# Designing a minibinder for a DUF3244 domain-containing protein

The target is a DUF3244 domain-containing protein from Pararhodonellum marinum.

Target sequence: MKTLFTFLFAVGFAFMTLANPSNTSLMEASKVEAKDQKVKVRFQEGAGKLMIKIMSSNGKLLHSQRLHVKDALVVPFDLSELPEGEYQVQIENEEEIATYYVASKAPQPAQLPLMAYGKTIDDQTINLLVVGLEEPGVTVNIRTQNGKLVHKDQVEQAEGFSKNYVLKNMKADEVYLELVDTNGRRKNIYF

Starting binder: DDDDVKERQNRIFAELALEFVKEAKKDGLKDDPEFREIYQALLYQLKLRGMEEAREKLKELAAE

The two are predicted to dock like this:
């Protein structure tokens, strides 16, 4: 089943034979950035009348947009409804065509922040909330303000936890928490 | 069983995410940059886990 062919046959990308030296100046006036399933096309002030084309990896036209660039601007494109894969972004004016190849890939969760929140319940009780651990294991170090280790706790729950720490002969504002996950990410929480 | 474990993990994740936003709001951190970053990461994780109801609840809680 090929649903994409029914509306893609504008022949605008027949320009695969590009003019040589002119491509350099359009590439200097434009910049294409791809992240996740979004593409941003940046233009310098005065880039002029041009057309942006989004094409499949094999050159089928998916979208076109004509514009007249007077001031510097960014034109965003959302490819989240299209399959993951490689796409072409063509920028074309009267003199030249510049082609950019971009990958559209769903966001990856590989670099989530260490998601932790600490707060005082009272002046000797600290609640620590940790969410979304990628792997089991967080070391919770309770330290005095000059760095001396008072207590160490190893928490092995994979999804996260909510836990209270009751300080015996100290107040919460006399300590801080140092969290270290299994990937070596660190976070200090002060009160 | 693997399906039961995944469902429990997702439920725990969602409960902790809601608690995180609730406690941060109670402490007036709605506009704090670190809170905003974590909040977006939680929304993204709920989407990946297919937990749209929990994701909407999180958005509602954050908007209050």
């Amino acid at each position: 089943m090929k649903t994409l062919f029914t509306f893609l046959f504008a022949v605008g990308f027949a320009f695969m034979t590009l003019a040589n030296p002119s491509n350099t100046s359009l590439m200097e006036a434009s910049k294409v950035e791809a992240k996740d399933q979004k593409v941003k096309v940046r233009f310098q002030e005065g880039a002029g009348k041009l057309m942006i084309k989004i094409m499949s990896s094999n050159g089928k036209l998916l979208h076109s947009q004509r514009l007249h660039v007077k001031d510097a601007l960014v034109v965003p494109f959302d490819l989240s409804e299209l399959p993951e894969g490689e796409y072409q972004v063509q920028i074309e004016n009267e003199e030249e065509i510049a082609t950019y190849y971009v990958a559209s890939k769903a966001p990856q969760p590989a670099q989530l922040p260490l998601m932790a929140y600490g707060k005082t319940i009272d002046d000797q009780t600290i609640n620590l909330l940790v969410v979304g651990l990628e792997e089991p294991g967080v070391t919770v170090n309770i330290r005095t303000q000059n760095g001396k280790l008072v207590h160490k706790d190893q928490v092995e729950q994979a999804e996260g936890f909510s836990k209270n720490y009751v300080l015996k002969n100290m107040k919460a504002d006399e300590v801080y928490l140092e969290l270290v996950d299994t990937n070596g990410r660190r976070k200090n929480i002060y009160f | 069983d693997d399906d039961d474990v995944k469902e429990r993990q997702n439920r725990i994740f969602a409960e902790l995410a809601l608690e995180f936003v609730k406690e941060a709001k109670k402490d007036g951190l709605k506009d704090d940059p670190e809170f905003r970053e974590i909040y977006q990461a939680l929304l993204y994780q709920l989407k990946l886990r297919g937990m749209e109801e929990a994701r909407e609840k999180l958005k509602e809680l954050a908007a209050e």

Every structure and outcome here is a computed prediction, and none has been measured.

## Around the target's Met115 and Tyr117

How does the starting binder, our first baseline, respond to Ile38→Thr in helix 2 and Leu61→Ile in helix 3?

Predicted binding is essentially unchanged, so the baseline stays. The smaller, more polar threonine rests against the target's Met115 as isoleucine did, and position 61 makes no lasting target contact either way.

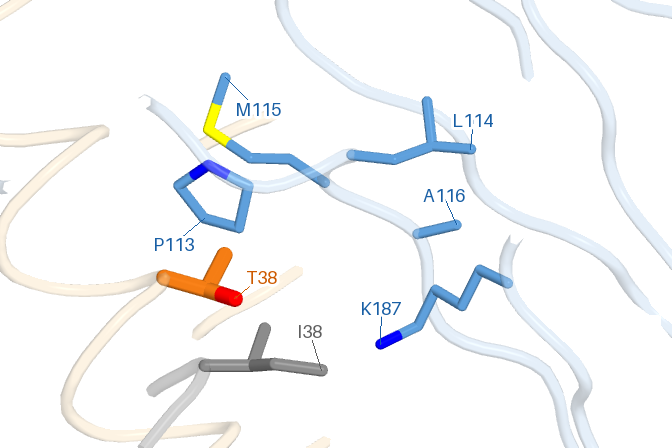
Ile38→Thr near the target's Met115 and Lys187; in the close-ups, old side chains are gray, new ones orange and target residues blue. Here and below, any dashes link polar atoms that lie close in one sampled model; a bond that most other predictions lack is treated as absent in the text.

What follows from Asp27→Tyr in helix 1 with Ala41→Trp in helix 2?

The mutant is predicted to bind worse and is dropped. Asp27 had a hydrogen bond to the target's Tyr117 and a salt bridge to Lys119, while Ala41 sat against Pro113. No reliable placement emerges for the mutant, so lost charge pairing and crowding by tryptophan are only possible explanations.

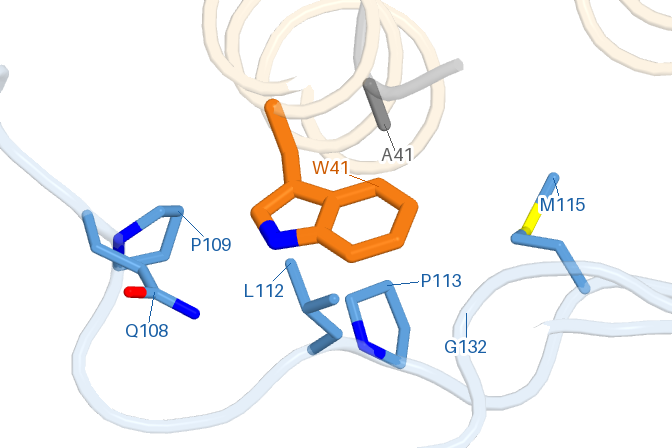
Ala41→Trp near the target's Leu112, Pro113 and Met115.

What about Glu34→Ile and Glu37→Lys, both in helix 2?

The result is computed to be neutral, and neither edit is kept. Ile34 gives up a salt bridge to the target's Lys187, while Lys37 still lies against Pro113. That bridge may be dispensable, or offset by new contacts from the binder's Tyr44 and Lys47.

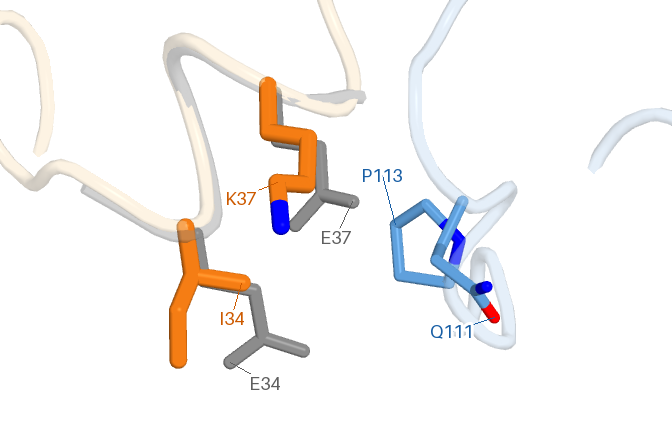
Glu37→Lys and Glu34→Ile near the target's Gln111 and Pro113, with the old binder overlaid on the new pose.

How does a mutant with Phe13→Asn, Asp27→Leu and Leu42→Ser fare?

It gives a predicted loss and is discarded. In the baseline, Phe13 covers the target's Val131 and Gly132, and Leu42 meets Met115 and Val131. Small polar replacements would suit this greasy patch poorly, and leucine cannot form Asp27's salt bridge. The mutant's position is too uncertain to confirm either explanation.

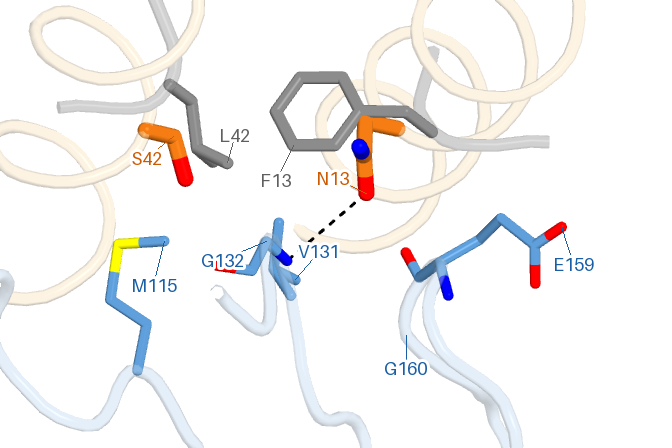
Phe13→Asn and Leu42→Ser near the target's Met115, Val131 and Gly132.

What does Glu23→Arg do in helix 1?

Predicted binding holds level, and the baseline stands. Glutamate paired with the target's Lys119. Arginine gives that up but stays against Tyr117, reaches Leu129 and hydrogen-bonds to Asn127, apparently an even trade.

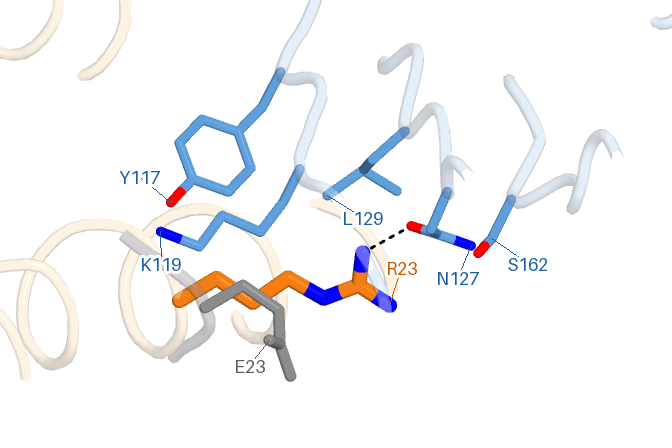
Glu23→Arg among the target's Tyr117, Lys119, Asn127 and Leu129.

And Ala24→Trp, next along the helix?

This edit makes no real predicted difference and is left out. Alanine only grazed the target's Tyr117. Tryptophan lies against it, but the binder's Leu29 loses its own contact there, so one hydrophobic partner seems simply to replace another.

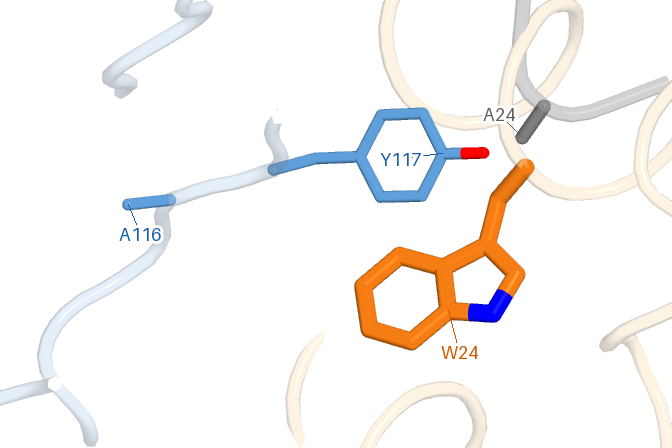
Ala24→Trp beside the target's Ala116 and Tyr117.

## The target's Glu159 loop and Met115 strand

What comes of Gln9→Arg in helix 1 together with Ile38→Tyr in helix 2?

The pair is predicted to stabilize the complex greatly, and this mutant becomes the baseline. Gln9 merely leaned on the target's Glu159, whereas arginine adds a salt bridge. Tyr38 keeps the Met115 contact, extends to Pro113 and hydrogen-bonds to Lys187 and the Leu114 backbone. A ring tipped with a hydroxyl plausibly suits this mix of nonpolar surface and polar groups, though the credit cannot be divided between the edits.

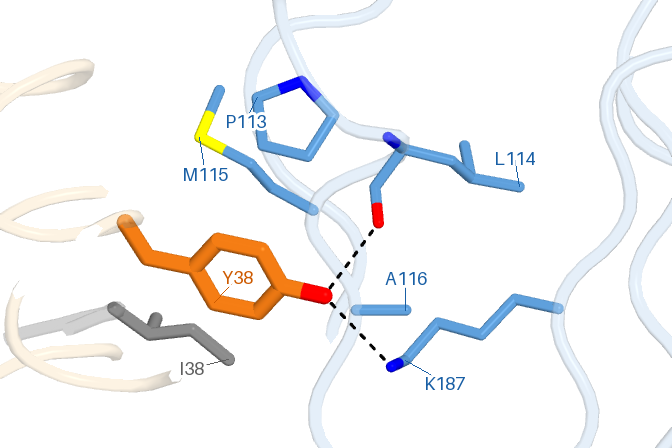
Ile38→Tyr with the target's Pro113, Leu114, Met115 and Lys187.

What is the effect of Ile12→Arg, a turn further along helix 1?

It brings a predicted gain and joins the baseline. Isoleucine lay against the target's Glu159, while arginine only brushes Ala158, Glu159, Phe161 and Ser162. These light contacts do not explain the result, although extra positive charge near the glutamate may help.

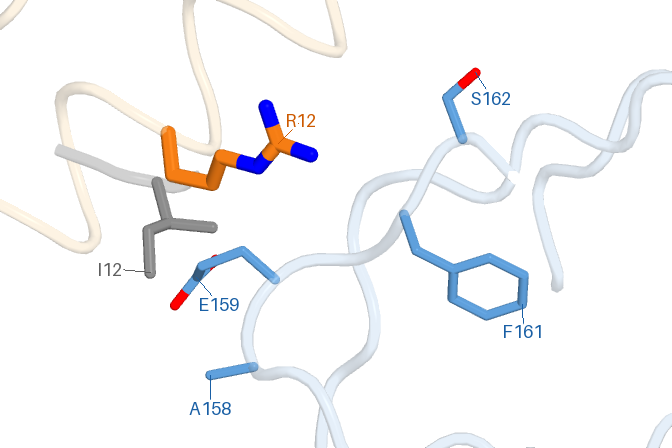
Ile12→Arg near the target's Ala158, Glu159, Phe161 and Ser162.

How does Glu19→Trp combined with Tyr38→Val turn out?

The mutant is predicted to bind far worse, so both edits are discarded. Trp19 keeps contact with the target's Leu129 and adds Ser162. Val38 still meets Pro113 and Met115 but cannot hydrogen-bond to Leu114 or Lys187. Losing the tyrosine is the likelier cause, though a cost from tryptophan is not excluded.

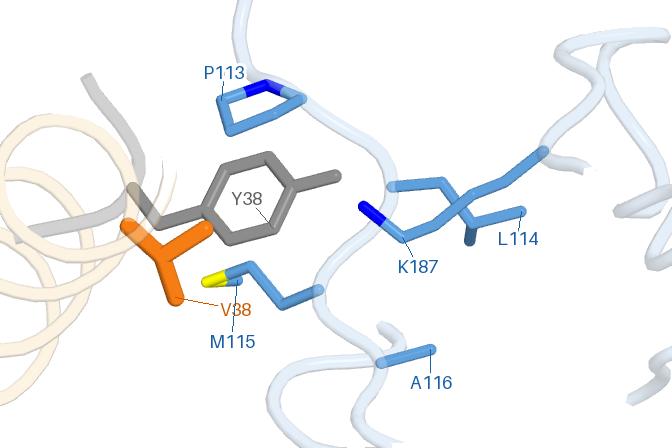
Tyr38→Val with the target's Pro113, Leu114, Met115 and Lys187.

What happens with Leu42→Ile in helix 2?

The swap is computed to be neutral and is not adopted. Both residues touch the target's Met115 and Val131, suggesting that this spot accepts either branching pattern in a hydrophobic side chain of this size.

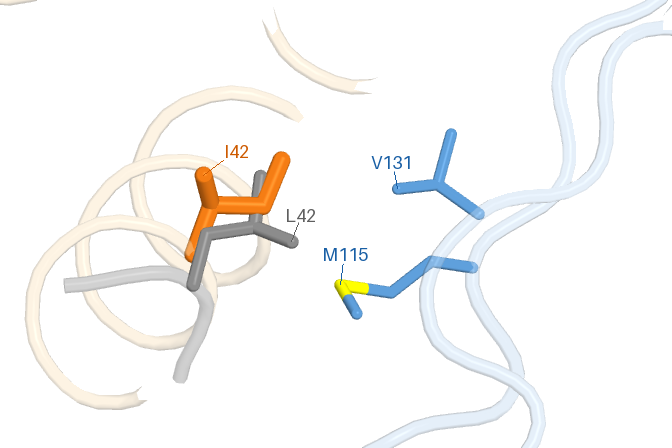
Leu42→Ile against the target's Met115 and Val131.

What if helix 2 carries Glu37→Leu, Leu42→Glu and Arg49→Tyr?

A large predicted loss follows, and the baseline remains. Glu42 hardly reaches the target's Met115 and Val131, probably because a charge is ill suited to that nonpolar surface. Tyr49 forfeits a salt bridge to Glu159, and the binder's Arg9 loses its bridge too. Position 37 gives up only a faint touch on Pro113. No single edit can be blamed.

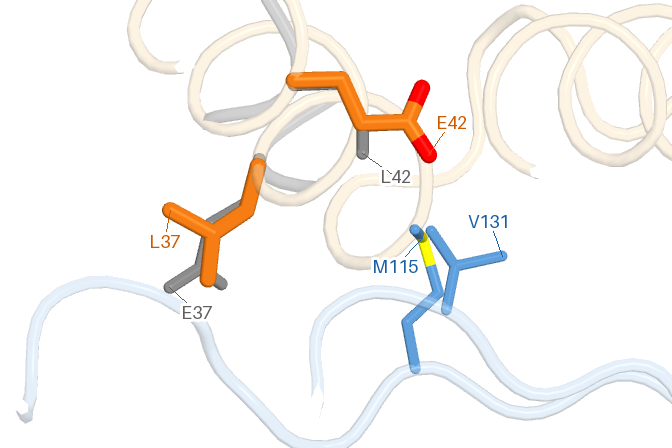
Leu42→Glu and Glu37→Leu with the target's Met115 and Val131, the old binder overlaid on the new pose.

## The target's Leu129 and Gly160 surface

Where do Phe13→Trp and Leu16→Gln in helix 1 lead?

They are predicted to destabilize the complex and are rejected. Trp13 retains the target's Gly132 and Glu159 but loses Val131. Leu16 touched Val131, Glu159, Gly160 and Phe161, whereas glutamine keeps only Gly160. Thinner hydrophobic coverage is a reasonable explanation.

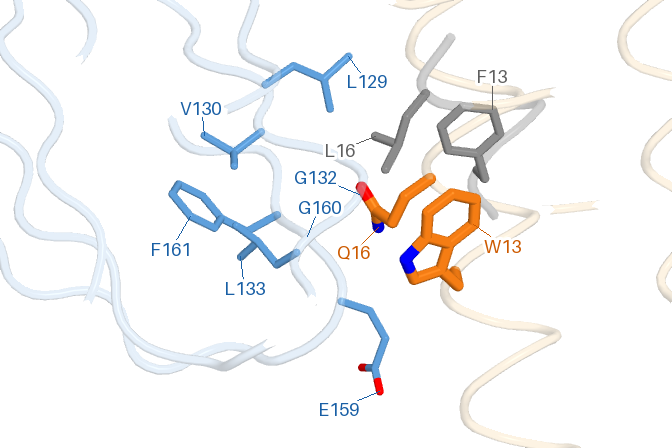
Leu16→Gln and Phe13→Trp near the target's Leu129, Gly132, Glu159, Gly160 and Phe161.

How about Glu23→Lys with Ala41→Gln?

Predicted binding stays about even, and neither edit carries forward. Like arginine, Lys23 exchanges the salt bridge to the target's Lys119 for a hydrogen bond to Asn127. Gln41 stays on Pro113 and trades Met115 for Leu112, so this position appears to have room for more than alanine.

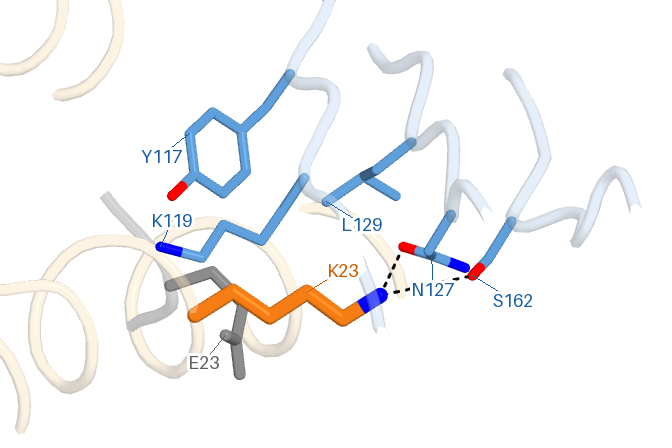
Glu23→Lys near the target's Tyr117, Lys119 and Asn127.

What results when Leu16→Trp accompanies Glu23→Arg?

The combination is computed to be favorable and becomes the baseline. Trp16 keeps leucine's partners, adds the target's Leu129 and Ser162, and hydrogen-bonds to the Gly160 backbone. Glycine, having no side chain, likely leaves room for the broad ring. Arg23 trades Tyr117 and Lys119 for Leu129 and hydrogen bonds to Asn127 and Ser162, while the binder's Arg12 now pairs with Glu159. Glu23→Arg alone was neutral on an earlier baseline, which points toward tryptophan without proving its role.

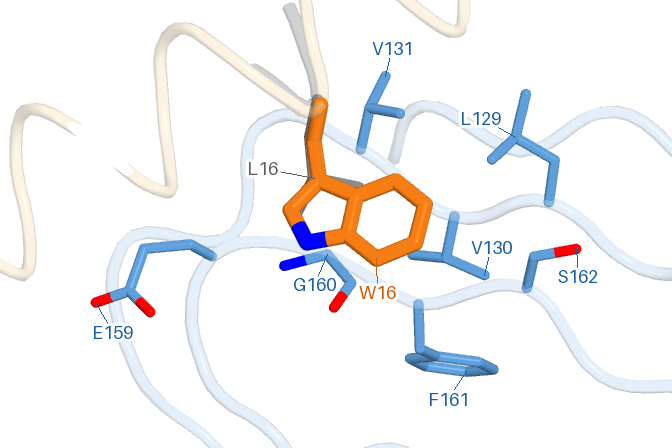
Leu16→Trp among the target's Leu129, Val131, Gly160, Phe161 and Ser162.

## The edges of the interface

Does Lys57→Glu in helix 3 matter?

The mutant is predicted to bind worse, so lysine stays. Neither residue has a lasting target contact. The binder's Ala41 loses the target's Met115, Tyr44 loses Gln108 and Pro109, and Phe13 gains Leu112. The effect seems indirect, and the contacts do not reveal its cause.

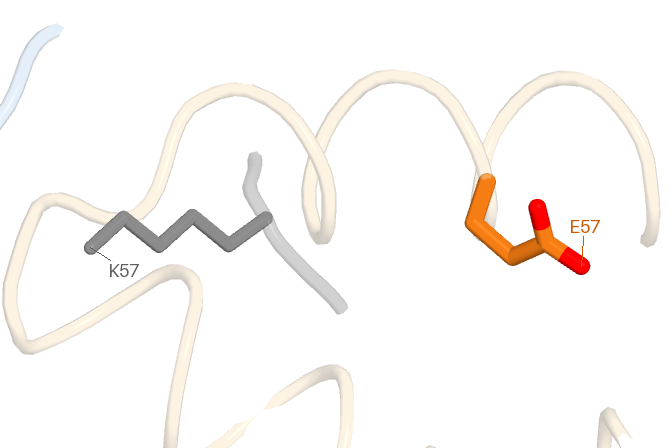
Lys57→Glu with the old binder overlaid on the new pose and no target residue close enough to draw.

What do Asp1→Ser at the N-terminus and Glu19→Lys and Phe20→Leu in helix 1 do together?

They yield a predicted gain, and all enter the baseline. Position 1 stays clear of the target, and position 19 only skims its Leu129. Leu20 keeps phenylalanine's contacts with Leu129 and Val131 and adds Tyr117. The binder's Tyr38 also reaches Tyr117, while Asp27 loses its hydrogen bond there. Repacking around the smaller leucine may help, but so may the binder's reduced negative charge.

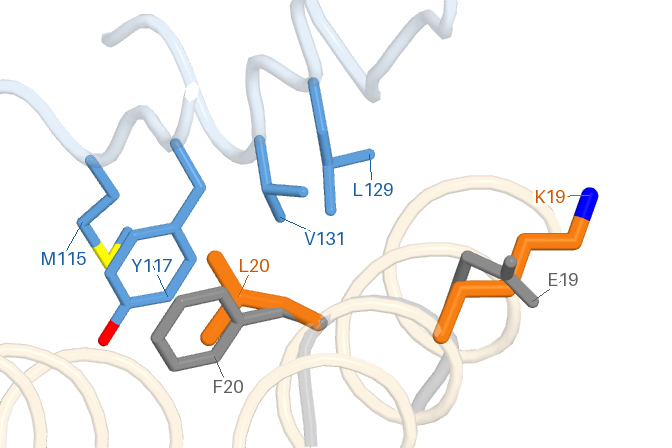
Phe20→Leu and Glu19→Lys near the target's Tyr117, Leu129 and Val131.

How do Glu37→Tyr in helix 2 and Arg55→Tyr in helix 3 compare with this baseline?

They are computed to be unfavorable and are not kept. Tyr37 meets the target's Pro113 as glutamate did, and position 55 remains out of steady contact. The binder shifts, however: Phe13 leaves the target's Glu159 and Leu20 leaves Tyr117, while Asp27 returns to Tyr117. Which edit drives this is unclear.

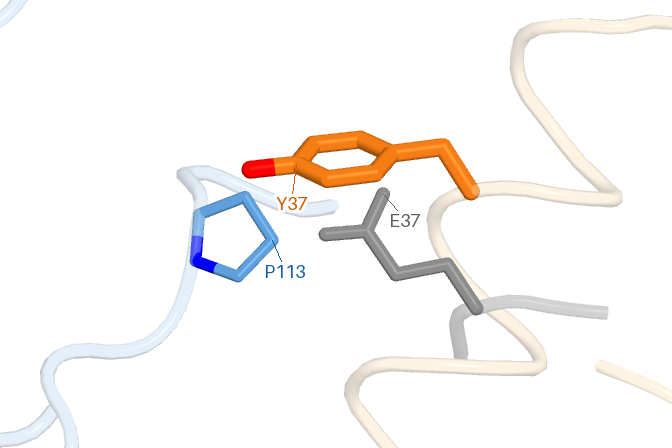
Glu37→Tyr beside the target's Pro113.

## What this target wants

The best design carries Asp1→Ser, Gln9→Arg, Ile12→Arg, Leu16→Trp, Glu19→Lys, Phe20→Leu, Glu23→Arg and Ile38→Tyr. It is predicted to bind far better than the start, with a confidently modelled interface.

Final binder: SDDDVKERRNRRFAEWALKLVKRAKKDGLKDDPEFREYYQALLYQLKLRGMEEAREKLKELAAE

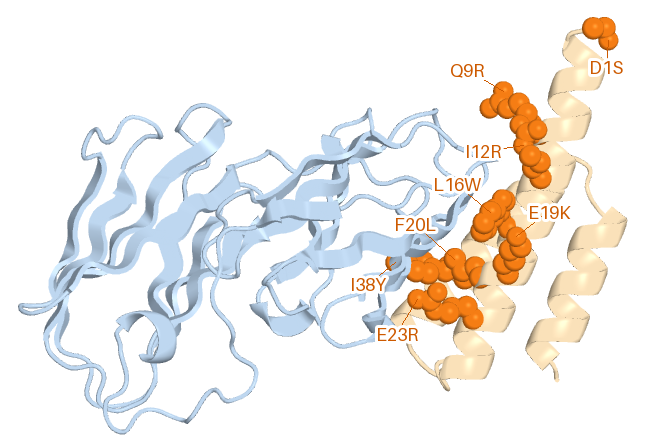
The whole final complex, with the target pale blue, the binder pale orange and side chains that differ from the start as orange spheres.

The predictions favor a hydrophobic center. The binder's Phe13, Trp16 and Leu20 cover the target's surface around Leu129, Val131, Gly132 and Gly160, with leucine or isoleucine at 42 against Met115. They also favor side chains that both pack and hydrogen-bond to exposed target backbone: tryptophan at 16 for Gly160, and tyrosine at 38 for Leu114 and Ala116.

Around this center, the models prefer arginines at binder positions 9 and 12, facing the target's Glu159. Asp27 pairs with the target's Lys119, and both mutants replacing it were predicted losses. Position 23 accepts long side chains of either charge.

The predictions argue against small or polar replacements at binder positions 13, 16 and 42, valine at 38, and added aromatic bulk at 37 or 41, although these warnings all come from combined edits. They also disfavor glutamate at 57, a reminder that a position away from the target is not necessarily free to change.